Mutations in a nanobody designed against a Photorhabdus Abi family protein

The starting design was a 122-residue nanobody (VHH), modelled against a mostly helical surface of an Abi family protein from Photorhabdus, possibly a single domain of it. Residues are numbered sequentially along each chain, not by an antibody scheme. All structures and effects on binding were computed, and none was measured.

Target sequence: MAHIPYSKSHRKPIDLIGDLEEKGLNFKDKVLAEHILSFISYYRFKIYLFQFMYQNEEGKKQFLDGVFFENGLDIYRFDESLRNYIFRIIFRLEIKFRSRLDHTIPNKLQDAVFST

Starting nanobody: QVQLQESGGGLVQAGGSLRLSCAVSGSTSGIFAMDWYRQAPGKQRELVASLFDSGRTNYADSVKGRFTITRDNAKNTVYLQMNSLKPEDTAVYYCHARKLDDDDDDDFNEYWGQGTQVTVSS

Predicted structure:
């Protein structure tokens, strides 16, 4: 426990989302993103986001315009195939919870769940 | 440190084929993407193809169906097979690697080869 290296990897999911937004990442559903980031290792997941980061004119790495967290999540899901049981449970629970809220659920995520 | 060495460039007639190689050496653990870029005279450097750790690939629209990026893990070498070459493909081609930064979760390191000239004559 005392041997954790100095790292930003100990950030809470909500703080991590804020850091990603500062680099230009968009989110269609931050509640879902927070849930996903609480269940998966960001250390493993981040490469699916970094694929969309490039160095800007100022020499800083920023996300390309129009890139969403959900774009990286879709690639992650495809690469992990259908064996990620936790993701399937999260999407099913999120659909049920969202039926009690207004229609802010992204159509893309909703379509992906129902069309599979 | 990652070291990238391109080879296989040269002069080829339009309609021909060429295969570029990129030998990868050094600390390769944590590389999550290998890319090919090109830069034609008077133009900005542009992404041509990417190969991700999962095996997924991506291509610029201008080269889709003609170029193929592959990897030979036993040789630590990435290839760009270029078919149906056009004079517009004339450029210096650069191998590029993106590697996770062990000390900064929010960043990655980039490594560039020195480039290899490809010239397509009409």
């Amino acid at each position: 426990m005392a041997h954790i290296p100095y790292s930003k990897s100990h950030r809470k999911p909500i703080d991590l989302i804020g850091d990603l937004e500062e680099k230009g990442l968009n989110f269609k559903d931050k509640v879902l993103a927070e849930h996903i980031l609480s269940f998966i290792s960001y250390y493993r997941f981040k490469i699916y986001l970094f694929q969309f980061m490039y160095q800007n004119e100022e020499g800083k790495k920023q996300f390309l315009d129009g890139v969403f967290f959900e774009n990286g999540l879709d690639i992650y899901r495809f690469d992990e195939s259908l064996r990620n049981y936790i993701f399937r449970i999260i999407f099913r629970l999120e659909i049920k919870f969202r039926s009690r809220l207004d229609h802010t659920i992204p159509n893309k995520l909703q379509d992906a769940v129902f069309s599979t | 440190q990652v070291q990238l060495q391109e080879s296989g460039g040269g002069l080829v007639q339009a309609g021909g084929s060429l295969r570029l190689s990129c030998a990868v050496s050094g600390s390769t653990s944590g590389i999550f993407a290998m890319d090919w870029y090109r830069q034609a005279p008077g133009k900005q450097r542009e992404l041509v193809a990417s190969l991700f750790d999962s095996g997924r690939t991506n291509y610029a629209d201008s080269v889709k169906g003609r170029f193929t990026i592959t990897r030979d893990n036993a040789k630590n070498t990435v290839y760009l097979q270029m078919n149906s070459l056009k004079p517009e493909d004339t450029a210096v081609y650069y191998c590029h690697a993106r590697k996770l930064d062990d000390d900064d979760d929010d960043d990655f390191n980039e490594y560039w080869g020195q480039g290899t000239q490809v010239t397509v004559s009409s």

From the nanobody's CDR1, F32 rested against target I47 and F50. In CDR2, F52 lay against target Q51, while R56 hydrogen-bonded to Q51 and touched I75. In CDR3, L100 met target K46, I47 and F50, and F108 covered target F50, M53 and K61, with a backbone hydrogen bond to K61. The loop's acidic residues formed salt bridges: D105 with target K46, D106 with target R11, and D107 and E110 with target K61. Every mutation below was made in the nanobody and compared with the parent sequence, meaning the best design up to that point.

As a variant of the starting design, S54T/D105N was predicted to be about as effective a binder. Binder S54 had only grazed target D79, whereas T54 reached target Y48. N105 gave up the salt bridge and backbone hydrogen bond to target K46, but binder D104 came against target S9, and binder D106 found target Y42 and F50. These gains may have offset the loss. Neither mutation was kept.

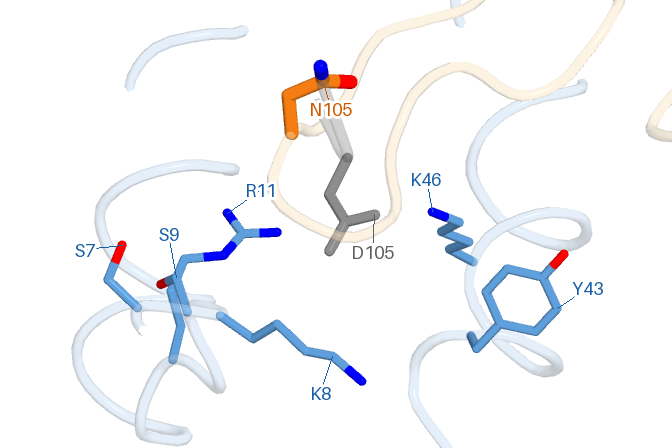
D105N near target S9, R11 and K46, with the old side chain in gray, the new one in orange and target residues in blue. Throughout, dashed lines are the polar contacts of just the one model drawn; the text counts only contacts that most of the models share.

The D105S/F108W mutant was predicted to associate less readily than the parent sequence. S105 kept the backbone hydrogen bond to target K46 but not the salt bridge. W108 still touched target F50 and K61, yet lost M53 and the backbone bond to K61, and the pose shifted. The larger indole may have fitted poorly where the phenyl ring had sat. The parent sequence was retained.

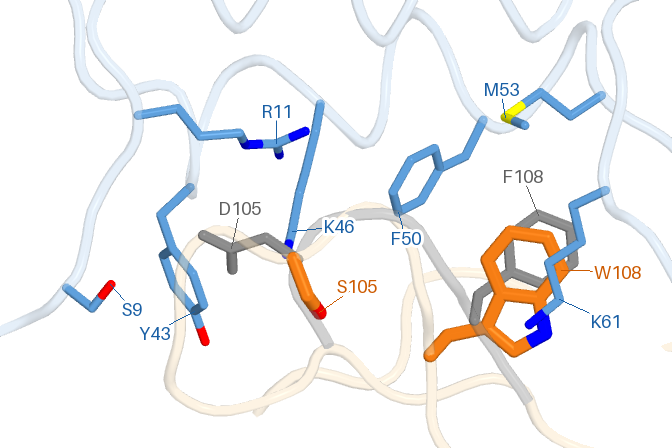
D105S and F108W with target K46, F50, M53 and K61.

With F32L/D105Y, the target was expected to find the nanobody a much looser partner. The mutant could not be placed reliably, so its contacts are unknown. Leucine removed the flat ring that had faced target I47 and F50, and tyrosine put a bulky, neutral group where aspartate had paired with target K46. Either could have been responsible, and both were discarded.

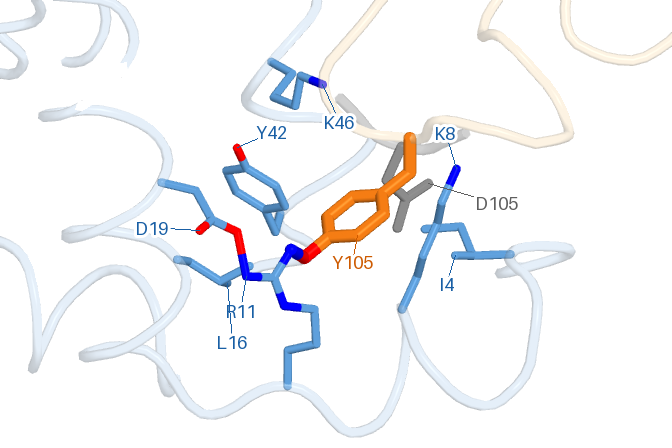
D105Y with target R11, Y42 and K46.

D106Q/F108V was predicted to be a far weaker binder than the parent sequence, and it yielded no dependable pose. Glutamine could not reproduce the salt bridge to target R11, and valine was probably too short to span target F50, M53 and K61. The starting design remained the parent sequence.

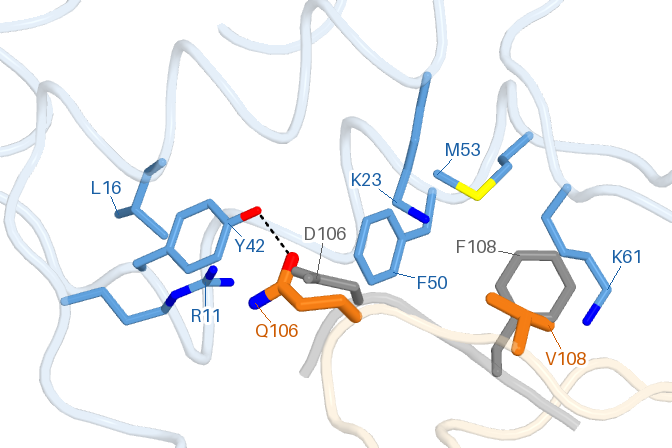
D106Q and F108V with target R11, F50, M53 and K61.

The F32Y/F52W mutant was computed to associate more readily than the parent sequence. Y32 kept target I47 but not F50, while W52 reached target I47 in addition to Q51. The pose shifted, bringing binder D53 into a salt bridge with target R83, binder R56 against target F78 and D79, and binder S54 into a hydrogen bond with D79. Binder E110 left target K61. The larger rings may have seated CDR2 more fully against the helical surface, although their contributions were not separated. This mutant became the parent sequence.

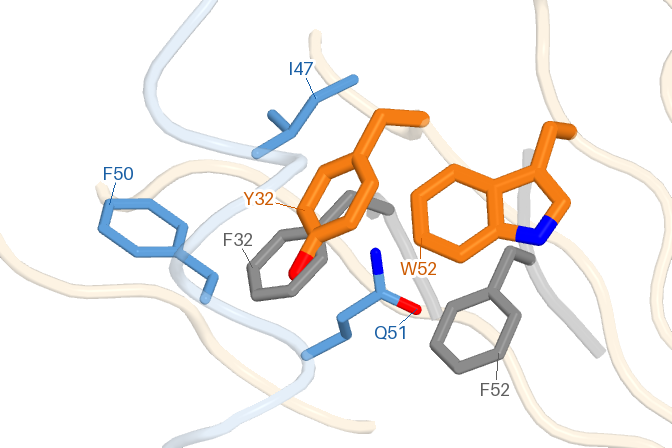
F32Y and F52W with target I47, F50 and Q51.

Adding S54L/D103E was predicted to give the target a looser partner. L54 still lay against target D79 and R83 but had no hydroxyl to bond with D79, and the salt bridge from binder D53 to R83 disappeared. Position 103 made no lasting contact as either acid. Leucine may have crowded the neighbouring charge pair, and the mutant was set aside.

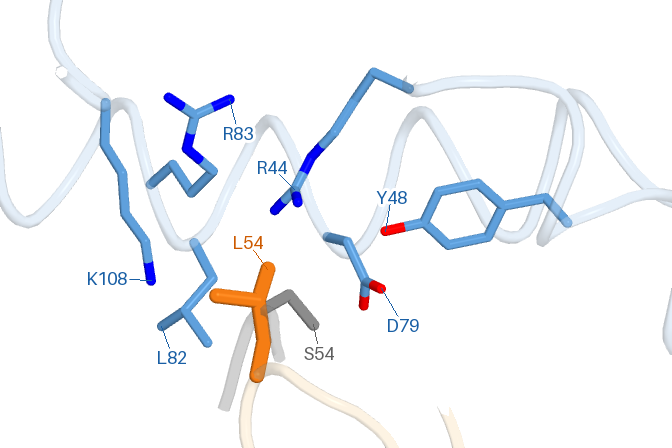
S54L with target Y48, D79, L82 and R83.

Relative to the parent sequence, Y32D/D105G was predicted to be a much weaker binder. No reliable complex emerged. Aspartate replaced a ring with a charge beside the nonpolar target I47, while glycine removed the carboxylate that by then paired with both target R11 and K46 and may have loosened the loop. Neither was carried forward.

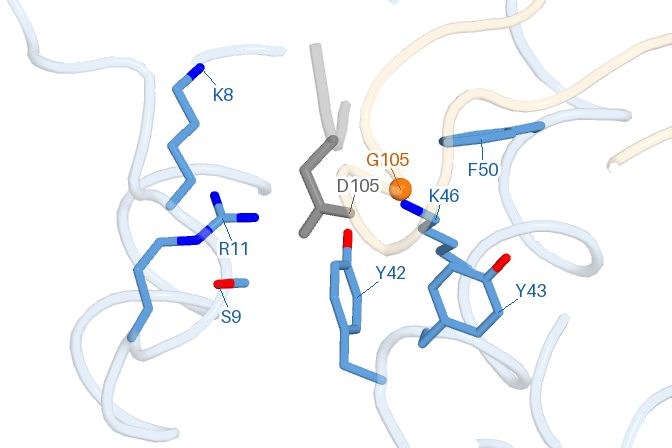
D105G, laid onto the parent sequence's pose, with target S9, R11 and K46.

The D107S/F108L mutant was expected to associate less readily than its parent. S107 lost the salt bridge to target K61, and L108 touched only target F50, giving up M53 and K61. As the pose moved, the salt bridge between binder D105 and target K46 also broke. Releasing K61 from both positions plausibly unsettled CDR3, and the parent sequence stood.

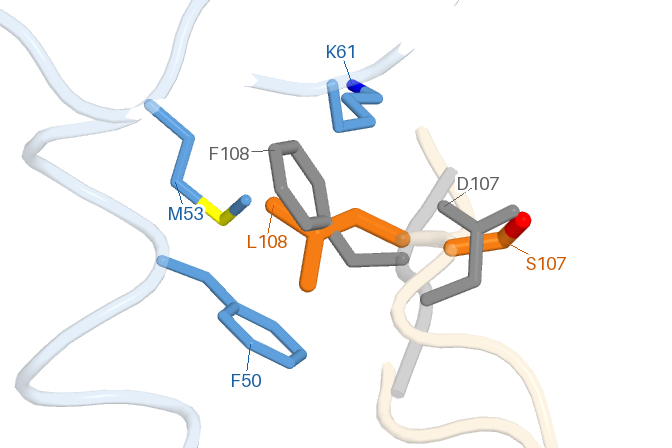
D107S and F108L with target F50, M53 and K61.

With W52Y/G55I engineered in, the nanobody was predicted to be a much looser partner. Y52 lost target I47 and only brushed Q51. I55 made fuller contact with target L82 than glycine had, but the pose shifted, separating binder D53 from target R83 and binder R56 from target F78. The new hydrophobic contact apparently did not compensate for the rearrangement of CDR2. Both mutations were dropped.

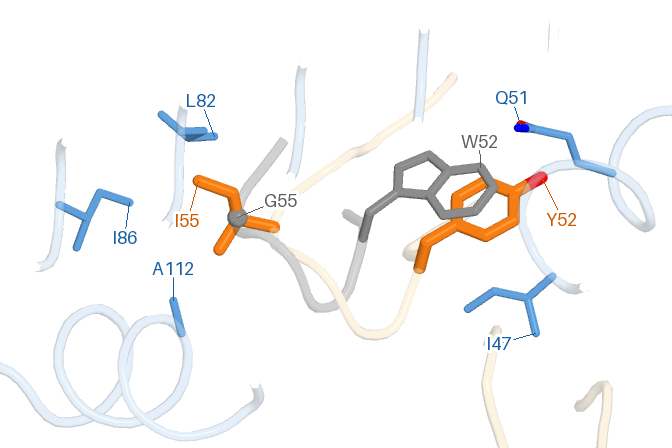
W52Y and G55I with target I47, Q51 and L82.

As a variant of the parent sequence, G55D/L100F was computed to bind far more weakly, and its position on the target was uncertain. Aspartate introduced a charge near the nonpolar target L82. A rigid phenyl ring may also have been hard to accommodate among target Y43, K46, I47 and F50, where leucine had fitted. The parent sequence did not change.

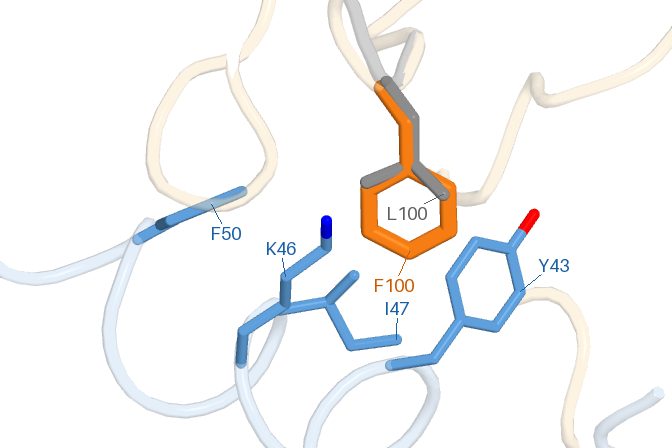
L100F, laid onto the parent sequence's pose, with target Y43, K46, I47 and F50.

The S54H/D103N mutant was predicted to associate much less readily. H54 kept serine's contacts with target D79 and R83 and added a hydrogen bond to target Y48, while position 103 still had no stable partner. The bridge from binder D53 to target R83 was again lost, consistent with crowding by a larger neighbour, but the contacts did not explain the size of the decline. The mutant was not kept.

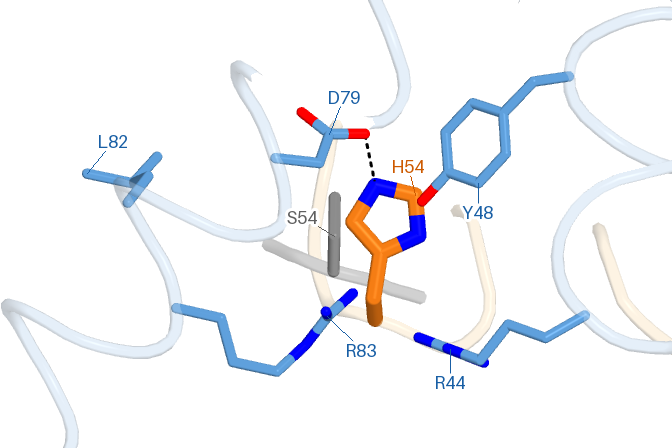
S54H with target Y48, D79 and R83.

The target was expected to find S54R/D106S a looser partner than the parent sequence. R54 formed a salt bridge with target E80 but placed its positive charge close to target R44 and R83. S106 exchanged the salt bridge to target R11 for hydrogen bonding to target K23. The pose shifted and binder D53 parted from target R83, so repulsion, bulk and lost charge pairs may all have contributed. Neither mutation was adopted.

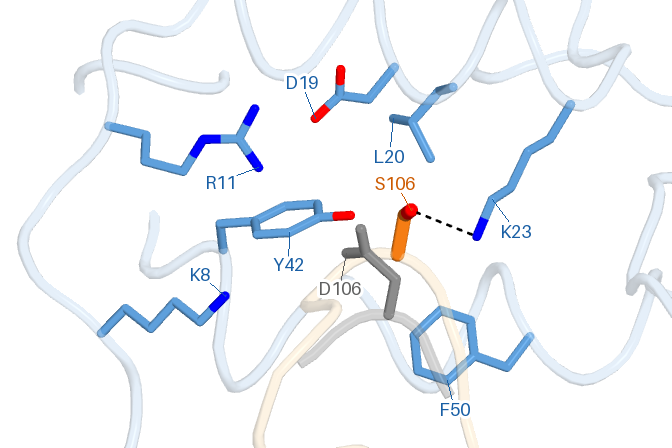
D106S with target R11, D19 and K23.

W52T/D103Q was predicted to be a far weaker binder than its parent, and no credible pose was obtained. Threonine could hardly cover target I47 and Q51 as tryptophan had. Since binder D103 had made no persistent contact, the missing ring was the likelier cause. The parent sequence was retained.

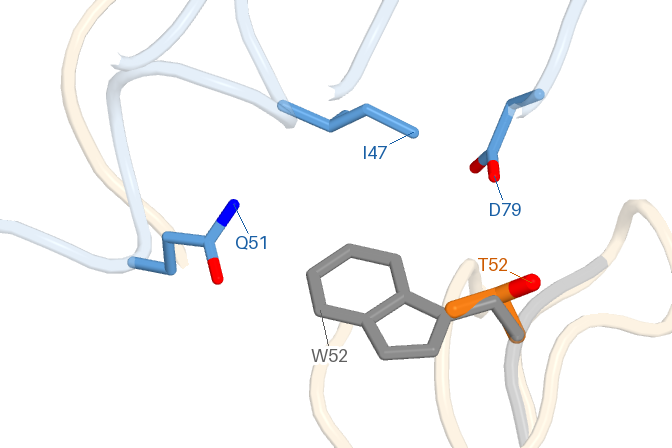
W52T, laid onto the parent sequence's pose, with target I47, Q51 and D79.

The S54A/L100K mutant was predicted to associate more readily than the parent sequence. A54 lost the hydrogen bond to target D79 but stayed against D79 and R83, and the bridge from binder D53 to R83 survived. This suggested that small size mattered more at position 54 than the hydroxyl. K100 remained against target Y43, K46 and I47 and added a hydrogen bond to the backbone of Y43; it left target F50, which binder Y32 now touched. Lysine's hydrocarbon stem can stand in for leucine while its amine reaches a carbonyl, although neither mutation was tested alone. Both were carried into the new parent sequence.

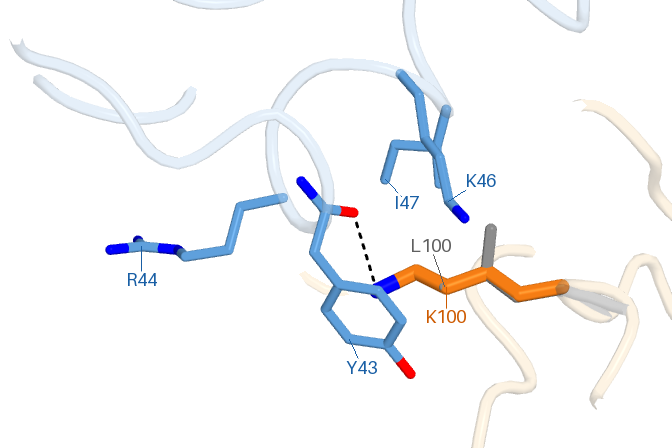
L100K, with the earlier binder laid onto the mutant's pose, near target Y43, K46 and I47.

Introducing T57Y/Y59R was predicted to make the nanobody a looser partner. Neither position held a lasting contact with the target before or after mutation, and the only gain was added packing between binder D105 and target K46. The contacts did not account for this result, and the parent sequence was kept.

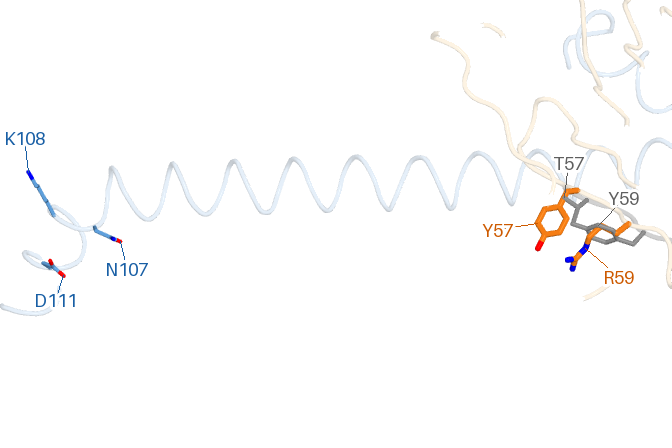
T57Y and Y59R with target N107, K108 and D111.

Compared with the parent sequence, Y32R/D102Y was computed to be a much weaker binder and could not be positioned with confidence. Binder D102 had no regular target partner, whereas Y32 had covered target I47 and F50. Replacing that ring with a flexible, charged side chain was the more probable cause. Both mutations were discarded.

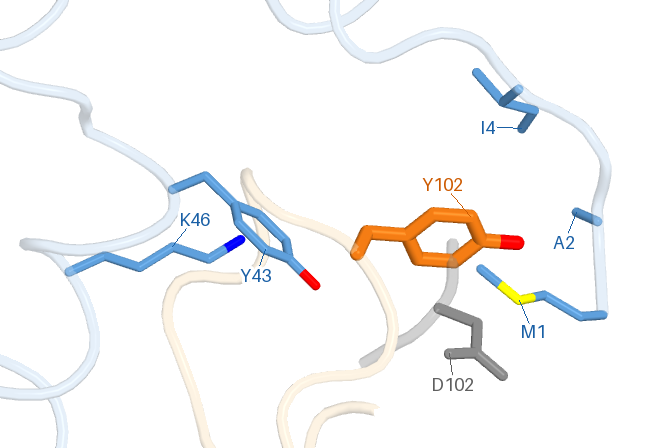
D102Y, laid onto the parent sequence's pose, with target I4, Y43 and K46.

The best design overall was F32Y/F52W/S54A/L100K. It was predicted to bind far better than the starting design, and its interface was modelled with confidence.

Final nanobody: QVQLQESGGGLVQAGGSLRLSCAVSGSTSGIYAMDWYRQAPGKQRELVASLWDAGRTNYADSVKGRFTITRDNAKNTVYLQMNSLKPEDTAVYYCHARKKDDDDDDDFNEYWGQGTQVTVSS

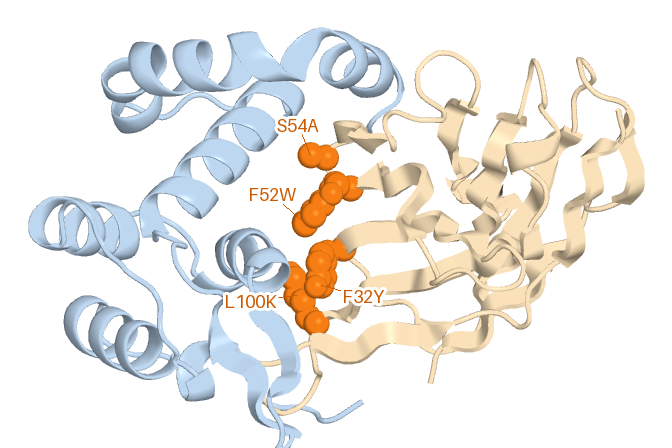
The final complex, with the target in pale blue, the nanobody in pale orange and side chains that differ from the start as orange spheres.

Because mutations came in pairs, preferences at single positions remain inferences. The predictions favored aromatic cover for the target's patch around I47 and F50: tyrosine or phenylalanine at binder position 32, tryptophan at 52 reaching I47, Y48 and Q51, and phenylalanine at 108 spanning F50, M53 and K61. At binder position 100 they favored a flexible aliphatic chain, with lysine also able to bond to the backbone of target Y43. In CDR2, they favored a small residue at 54, flanked by D53 pairing with target R83 and R56 pairing with target D79, and glycine left at 55. In CDR3, they favored aspartates at 105 to 107 facing target R11, K23, K46 and K61, although asparagine at 105 was tolerated alongside S54T. The changes to avoid, by these predictions, were nonaromatic residues at 32, 52 or 108, bulk at 54, 55 or 100, and removal of the CDR3 charges, even where a larger side chain offered new contacts.